# Minibinder mutations against a Mur ligase C-terminal domain

The starting design was a 63-residue minibinder of two helices, the first lying along the target, a Mur ligase C-terminal domain-containing protein from Aerophobetes bacterium.

Target sequence: MRKFEGEEVVVSRDEISFTGSHNLENILSAIAIASLYRLEREAVREALLEFKGLPHRCEPVARIRGVDFINDSKATNEGAVKSCLESIVQPIILIMGGKDKGANFFYLRNAIKERVKRVILLGEAKRVIKAQLNTICPLSEVENMRDAVTEAFNKAQKGDCVLLSPACASFDQFKNYEERGEVFKEEVRKLDS

Starting design: MSRSERRREKHKRMVKNLLRLIFLLQEYIDLAESGEPGAEEGMRETLKEIIEALKELEKAAKE

This is the structural model for those sequences.
Amino acid sequence: MRKFEGEEVVVSRDEISFTGSHNLENILSAIAIASLYRLEREAVREALLEFKGLPHRCEPVARIRGVDFINDSKATNEGAVKSCLESIVQPIILIMGGKDKGANFFYLRNAIKERVKRVILLGEAKRVIKAQLNTICPLSEVENMRDAVTEAFNKAQKGDCVLLSPACASFDQFKNYEERGEVFKEEVRKLDS
Amino acid sequence: MSRSERRREKHKRMVKNLLRLIFLLQEYIDLAESGEPGAEEGMRETLKEIIEALKELEKAAKE
């Protein structure tokens, strides 16, 4: 590869696929800084190929009896949820809810109608979410993450994806979104025991 | 490992750390906009880490 005027291609976009509205900008920023300090091009390429994104951001957790589990606990608003939904090709069972911060859950109606088999609701916002989405797809209501994961798995079929992407802040039931994501992963791993 | 392989591994770690920090800063900006507790403190801590990472890059450039 030649290094002139940015002709150098470190990796193609096809080799680095992430979700989120800022992925390309973040990657380009990292490449620009690395180039400014003359880091080795192959090191940059290898780093980009090995980088798997952040914990709790559309994070793969497990595959159990043909069902994929994805943790997107960081999704505290409807835009972040939409971004993760669009990155998943399987039919989705979606876990939503938490502390309502004025999200427009109806914003998600088309993505849910197209992609989501069932929404599982928990937390303080479940009544508001139900009111906005009850005509869009089947809904289940639960009281905690353990029941959410159990209900999602019971409704899932081989080839489905169970996604925690809450569209809500976490502090009605959890300390923060990291705790919510870790509890989800813990409950998922219990399904295999 | 050869000397050139150690340099490449060092550079790779520096780039991976840079990627992590840039993604993390953007995440905390988004979380702050949604009102998630602790997001502003997360931004501050991430900026401190970015500053330290840039200092490391400067040292590597002089080597």
């Amino acid at each position: 590869m030649r290094k002139f005027e940015g002709e150098e291609v470190v990796v193609s976009r096809d080799e680095i696929s992430f979700t989120g509205s800022h992925n390309l900008e973040n990657i380009l920023s990292a490449i620009a800084i690395a180039s400014l300090y003359r880091l080795e091009r192959e090191a940059v390429r290898e780093a980009l190929l090995e980088f798997k994104g952040l914990p709790h951001r559309c994070e793969p957790v497990a595959r159990i009896r043909g069902v994929d589990f994805i943790n997107d606990s960081k999704a505290t608003n409807e835009g972040a949820v939409k971004s993760c939904l669009e990155s998943i090709v399987q039919p989705i069972i979606l876990i939503m809810g938490g502390k309502d911060k004025g999200a427009n859950f109806f914003y998600l109606r088309n993505a849910i109608k197209e992609r989501v088999k069932r929404v599982i609701l928990l937390g303080e916002a479940k009544r508001v979410i139900k009111a906005q989405l009850n005509t869009i797809c089947p809904l289940s209501e639960v009281e905690n993450m353990r029941d959410a994961v159990t209900e999602a798995f019971n409704k899932a079929q081989k080839g489905d994806c169970v996604l925690l992407s809450p569209a809500c802040a976490s502090f009605d039931q959890f300390k923060n979104y990291e705790e919510r994501g870790e509890v989800f992963k813990e409950e998922v791993r219990k399904l295999d025991s | 490992m050869s000397r050139s392989e150690r340099r490449r591994e060092k550079h790779k770690r520096m780039v991976k750390n840079l990627l992590r920090l840039i993604f993390l800063l953007q995440e905390y900006i988004d979380l702050a906009e949604s009102g998630e507790p602790g997001a502003e403190e997360g931004m501050r801590e991430t900026l401190k880490e970015i500053i330290e990472a840039l200092k490391e890059l400067e040292k590597a450039a002089k080597e």

The first helix began beside the target's acidic Glu46 and Glu50, crossed a hydrophobic patch around Ile27, Ala30 and Phe51, and ended near Arg57 and the loop carrying Lys74 and Thr76. The second helix touched the target at Tyr37 and Leu39.

All structures here were computer models, and every effect on binding was predicted from them, not measured. Each round mutated the best binder so far, called the reference, and was compared with it.

Round 1. With methionine in place of Gln26 and threonine in place of Ser34, predicted association was on par with the reference. Met26 lost glutamine's hydrogen bond and packing with the target's His22 and only grazed Asn26. Thr34 kept a hydrogen bond to the target's Thr76 and added packing against Thr76 and Asn77. The loss and gain may have offset each other, and neither mutation was kept.

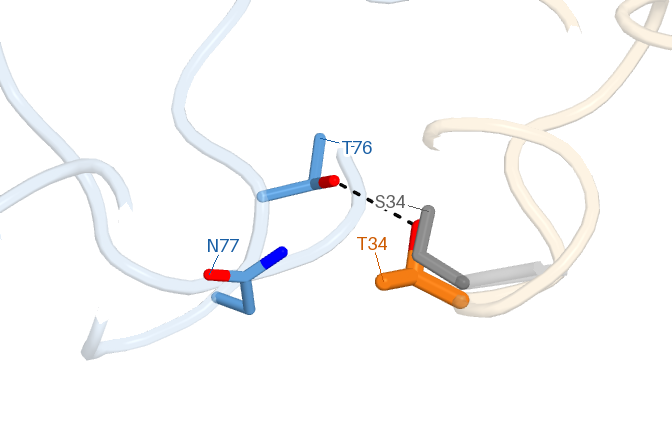
Threonine (orange) in place of Ser34 (gray), with the target's Thr76 and Asn77 in blue. Dashes in these pictures mark polar contacts in a single prediction; a bond that most other predictions lack is treated as absent in the text.

Round 2. Aspartate in place of Glu27, together with tryptophan in place of Ala61, strengthened predicted binding. The shorter Asp27 retained salt bridges to the target's Arg57 and Lys74 but stopped packing on Leu54 and Arg57. On the second helix, alanine had scarcely reached the target's Tyr37, whereas the broad tryptophan ring lay against Tyr37 and Arg38. This round could not separate the two effects, and both mutations entered the reference.

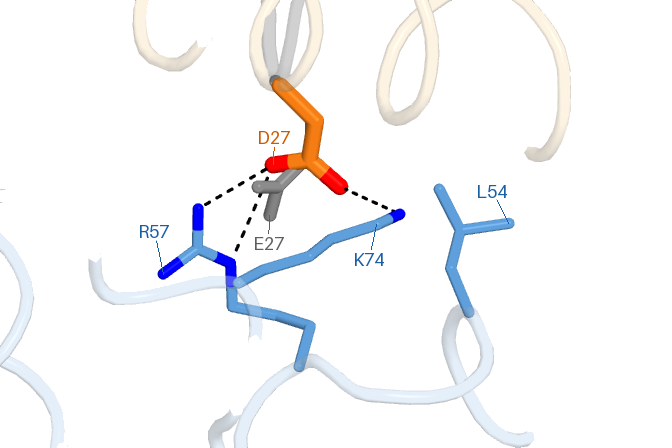
Aspartate in place of Glu27, with the target's Leu54, Arg57 and Lys74.

Round 3. Glutamate in place of Leu19 probably left the binder holding the target far less tightly, according to the prediction. Leucine had sat among the target's Ile27, Ala30, Leu48 and Phe51, and the variant could not be placed reliably on the target. A carboxylate there would likely shed its water without finding a compensating partner. Leu19 stayed.

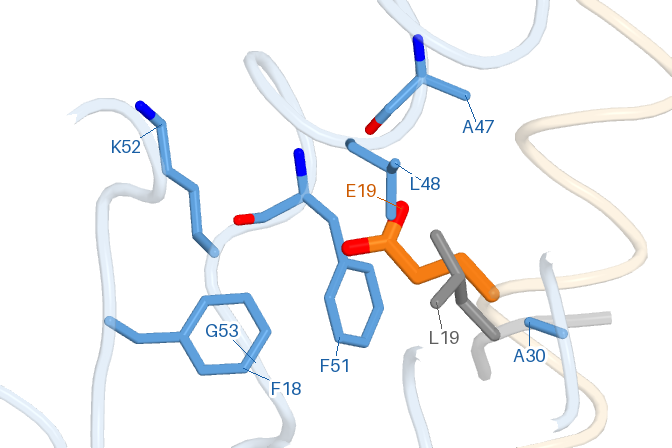
Glutamate in place of Leu19, laid onto the earlier pose near the target's Ala30, Leu48 and Phe51.

Round 4. In the variant with alanine in place of Lys12, the modelled interaction was weakened. Lysine had stretched across the target's Ala43 and Ala47 and formed salt bridges with Glu46 and Glu50. Alanine reached only Ala43, so losing both the positive charge and the long aliphatic chain plausibly explained the decline. Lys12 was retained.

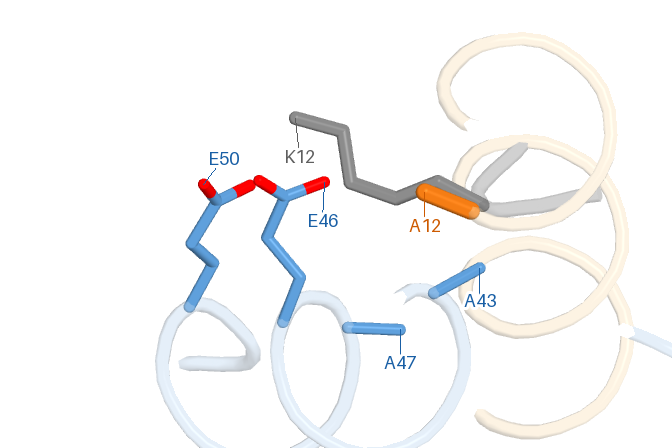
Alanine in place of Lys12, with the target's Ala43, Glu46, Ala47 and Glu50.

Round 5. With glutamine in place of Arg7, the complex was predicted to form about as readily. Arginine's salt bridge to the target's Glu40 gave way to a faint contact, and the binder's Asp27 also lost its bridge to the target's Lys74. The Arg7 ion pair, at the end of the interface, apparently added little, perhaps because water competed for it. The reference was unchanged.

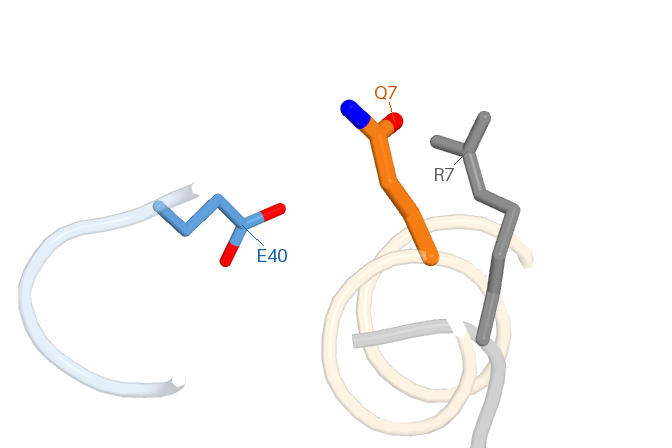
Glutamine in place of Arg7 beside the target's Glu40, with the old binder laid onto the new pose.

Round 6. Carrying phenylalanine in place of Ser34, the binder was predicted to bind better than the reference. Serine had hydrogen-bonded to the target's Thr76 and, through its backbone, to Lys101. Phenylalanine gave up those bonds and packed against Asn77, Glu78, Gly79 and Tyr107. The ring seemed to gain by covering surface that serine and threonine were too small to reach. Phe34 was carried forward.

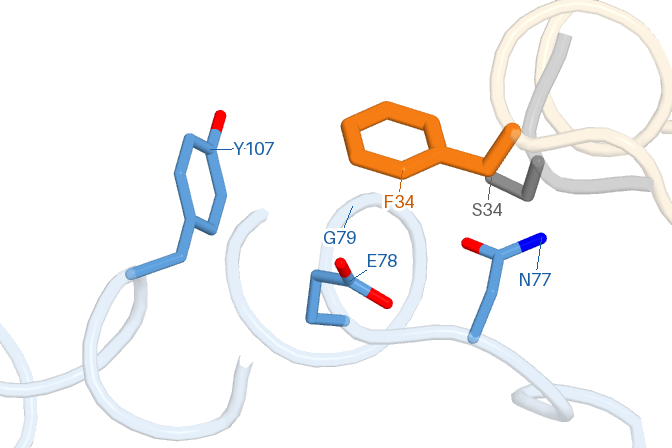
Phenylalanine in place of Ser34 by the target's Asn77, Glu78, Gly79 and Tyr107, with the old binder laid onto the new pose.

Round 7. With proline in place of Leu57, association was disfavored in the model relative to the reference. Leucine had rested on the target's Tyr37 and Leu39, while proline made no lasting contact. The binder's Glu58 and Trp61 also left Tyr37, although its Leu54 picked up contact there. Proline lacks a backbone amide hydrogen and may have distorted the second helix as well as removing a hydrophobic contact. It was discarded.

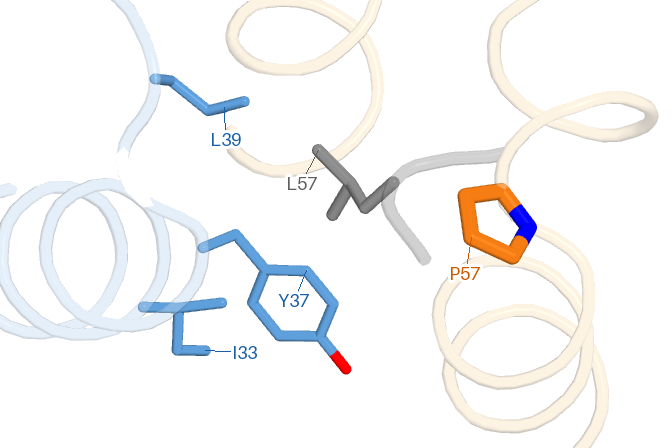
Proline in place of Leu57, with the target's Ile33, Tyr37 and Leu39.

Round 8. Threonine in place of Leu19 greatly weakened predicted binding. Leucine had contacted the target's Ile27, Ala30, Ala47, Leu48 and Phe51, and again the variant yielded no dependable binding position. Threonine is uncharged but shorter and more polar, which suggested that the patch needed hydrophobic bulk and that avoiding a charge was not enough. The reference stood.

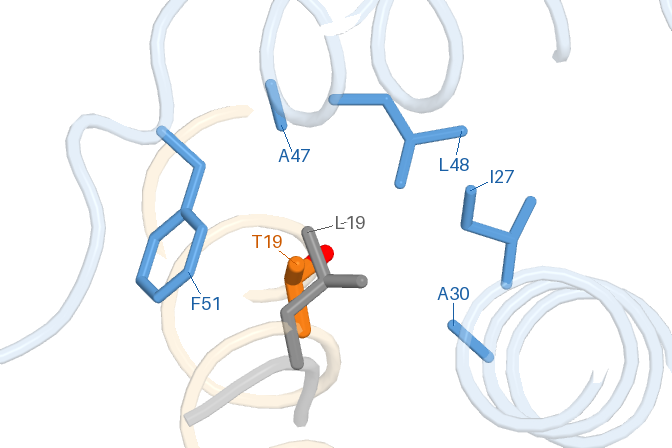
Threonine in place of Leu19, with the target's Ile27, Ala30, Ala47, Leu48 and Phe51.

Round 9. Arginine in place of Lys48 probably left modelled binding just as tight. Neither side chain made persistent contact with the target from this position on the second helix, and the exchange conserved the positive charge, so the interface had little reason to respond. Lys48 remained.

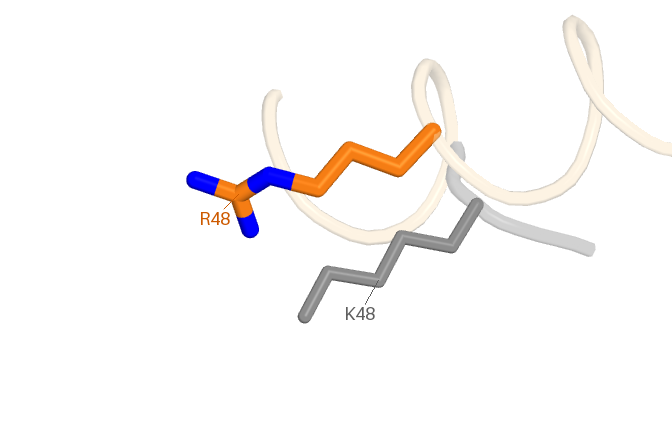
Arginine in place of Lys48, with no target residue close enough to be drawn.

Round 10. In the variant with methionine in place of Arg20, the predicted interaction was preserved. Both side chains merely brushed the target's Phe51 and Leu54. A hydrophobic residue might seem suited to those neighbors, but methionine packed no more closely than arginine had, and it was not adopted.

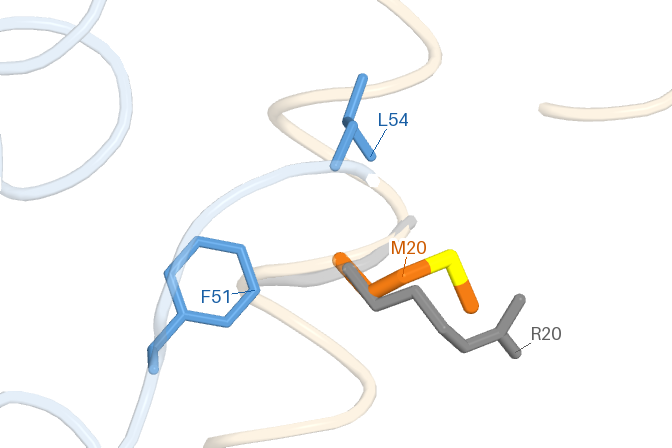
Methionine in place of Arg20, with the target's Phe51 and Leu54.

Round 11. With asparagine in place of Glu58, the complex formed less readily in the prediction. Glutamate had lain against the target's Tyr37, but the shorter asparagine made no stable contact, and the binder's Leu57 came away from Tyr37 and Leu39. New salt bridges from the binder's Glu41 and Glu49 to the target's Lys101 and Lys74 evidently did not compensate. The second helix may have shifted, and Glu58 was kept.

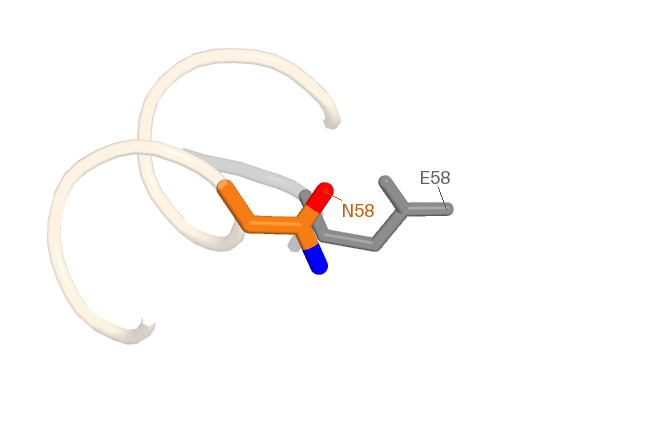
Asparagine in place of Glu58, with the old binder laid onto the new pose and no target residue near enough to draw.

Round 12. Carrying aspartate in place of Leu31, the binder was expected to bind better than the reference. Leucine had only skimmed the target's Lys74, Thr76 and Asn77, whereas aspartate formed a hydrogen bond with Asn77. A short polar side chain with a specific partner appeared to suit this polar loop better than a loosely packed hydrophobic one. Asp31 joined the reference.

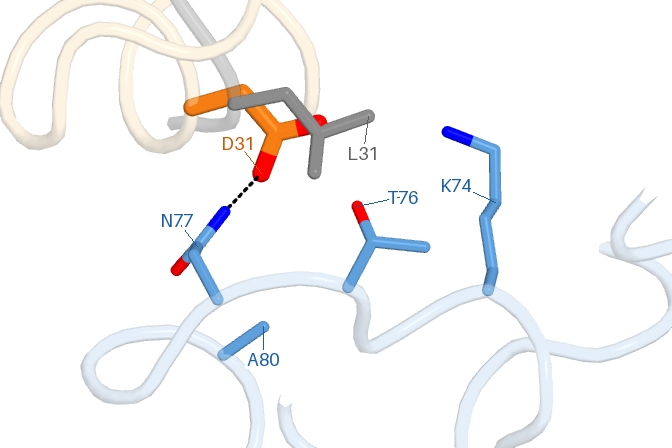
Aspartate in place of Leu31, with the target's Lys74, Thr76, Asn77 and Ala80.

Round 13. For the binder with proline in place of Asp30, predicted association was less favorable than for the reference. Aspartate had hardly touched the target's His22, and proline added packing against Gly79 and Ala80. Those contacts did not explain the decline, which more likely came from proline straining the first helix. Asp30 stayed.

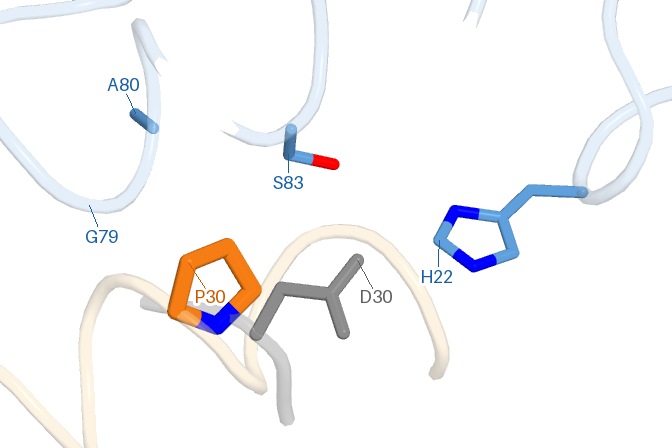
Proline in place of Asp30, with the target's His22, Gly79, Ala80 and Ser83.

Round 14. Serine in place of Leu19, combined with asparagine in place of Asp31, sharply weakened computed binding. Of leucine's partners on the target, Ile27, Ala30, Leu48 and Phe51, serine retained only Phe51. Asn31 still hydrogen-bonded to the target's Asn77. The earlier rounds at position 19 made serine the likelier cause, though a cost from removing the charge at position 31 could not be excluded. Both were dropped.

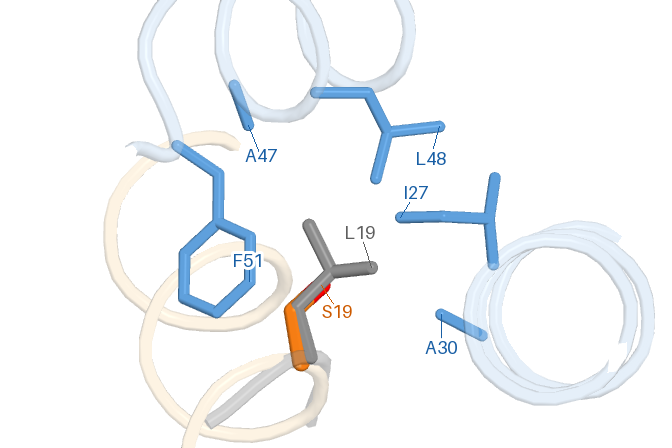
Serine in place of Leu19, with the target's Ile27, Ala30, Ala47, Leu48 and Phe51.

Round 15. Alanine in place of Val15 probably left the binder holding on about as tightly, by prediction. Valine had touched the target's Val44 and Ala47, and alanine kept only Val44. Alanine's preference for helices may have made up for the lost packing, or the Ala47 contact may have mattered little. The reference kept valine.

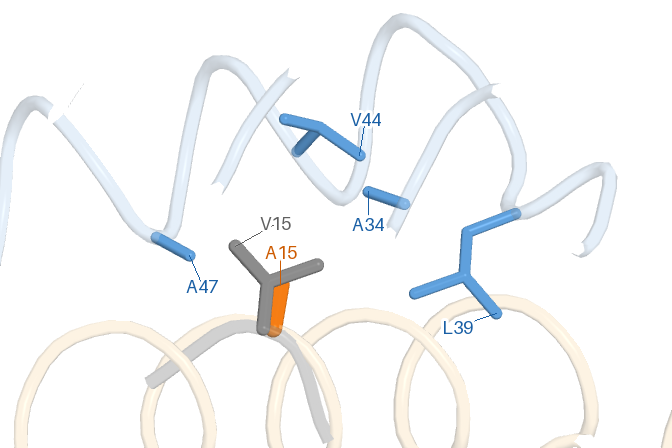
Alanine in place of Val15, with the target's Ala34, Leu39, Val44 and Ala47.

Round 16. In the variant with glutamate in place of Asp27, restoring the original residue, the modelled interaction was preserved. Glutamate kept the contact with the target's Leu54 and the salt bridge to Arg57, added packing on Arg57, and lost the bridge to Lys74. Either acid therefore seemed adequate, pointing to Trp61 as the likelier source of the gain in round 2, although the binder had changed since then. Asp27 remained.

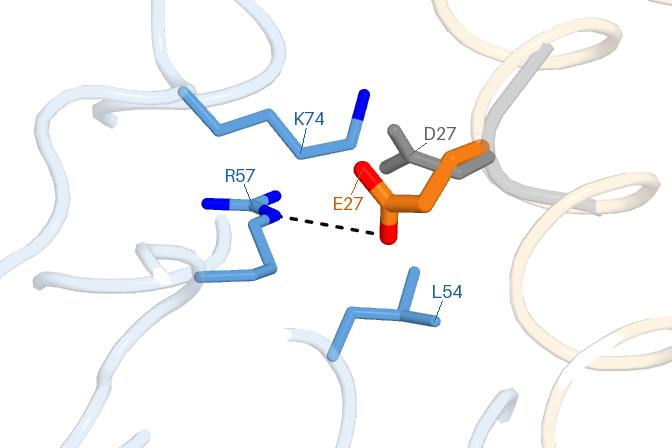
Glutamate in place of Asp27, with the target's Leu54, Arg57 and Lys74.

Round 17. Carrying leucine in place of Asp30, the binder was predicted to bind like the reference. Leucine traded aspartate's marginal contact with the target's His22 for packing on Gly79 and Ala80, as proline had. That packing brought no evident benefit, and the contrast supported the idea that proline's penalty arose in the backbone. Leucine was not kept.

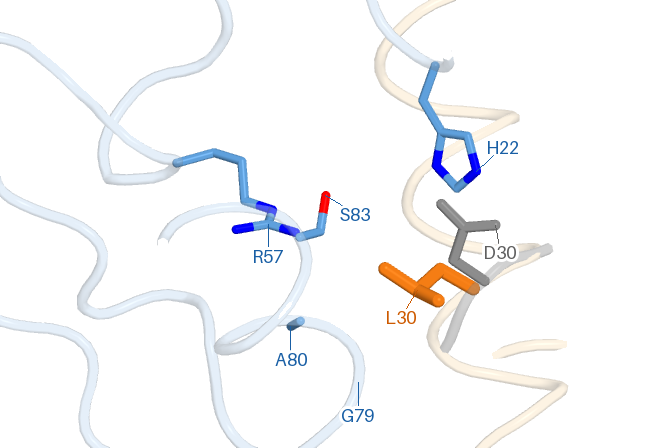
Leucine in place of Asp30, with the target's His22, Arg57, Gly79, Ala80 and Ser83.

The best design overall was the reference established in round 12, carrying Asp27, Asp31, Phe34 and Trp61. It was predicted to bind far better than the starting design, with a confidently modelled interface.

Final design: MSRSERRREKHKRMVKNLLRLIFLLQDYIDDAEFGEPGAEEGMRETLKEIIEALKELEKAWKE

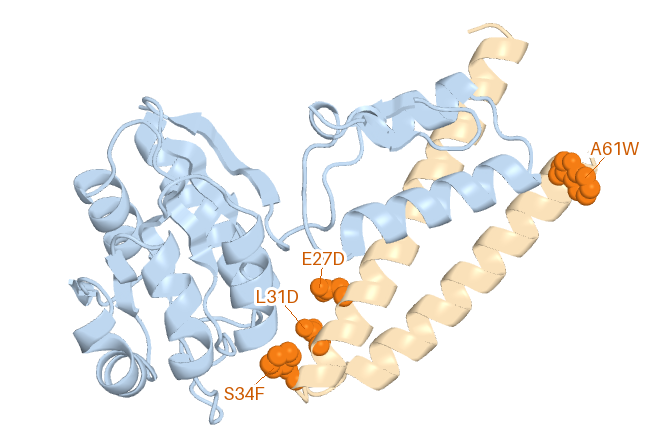
The final complex, with the target in pale blue, the binder in pale orange and the side chains that differ from the start as orange spheres.

For this target, the predictions favored a hydrophobic center anchored by the binder's Leu19 against the target's Ile27, Ala30, Leu48 and Phe51. The binder's Leu18, Ile22 and Phe23 packed alongside it but were never varied. Toward one end, a long, positive side chain at binder position 12 suited the target's Glu46 and Glu50. Toward the other, either acid at position 27 paired with the target's Arg57, aspartate at 31 hydrogen-bonded to Asn77, and an aromatic ring at 34 covered the surface from Asn77 to Gly79 and Tyr107. On the second helix, the models favored Leu57, Glu58 and probably Trp61 gathered around the target's Tyr37.

The predictions argued most strongly against charged or small polar residues at binder position 19, and also against alanine at 12, asparagine at 58 and proline at the helical positions 30 and 57. Positions 7, 15, 20 and 48 tolerated the replacements tried, as did 30 with leucine, but none of these offered a predicted gain.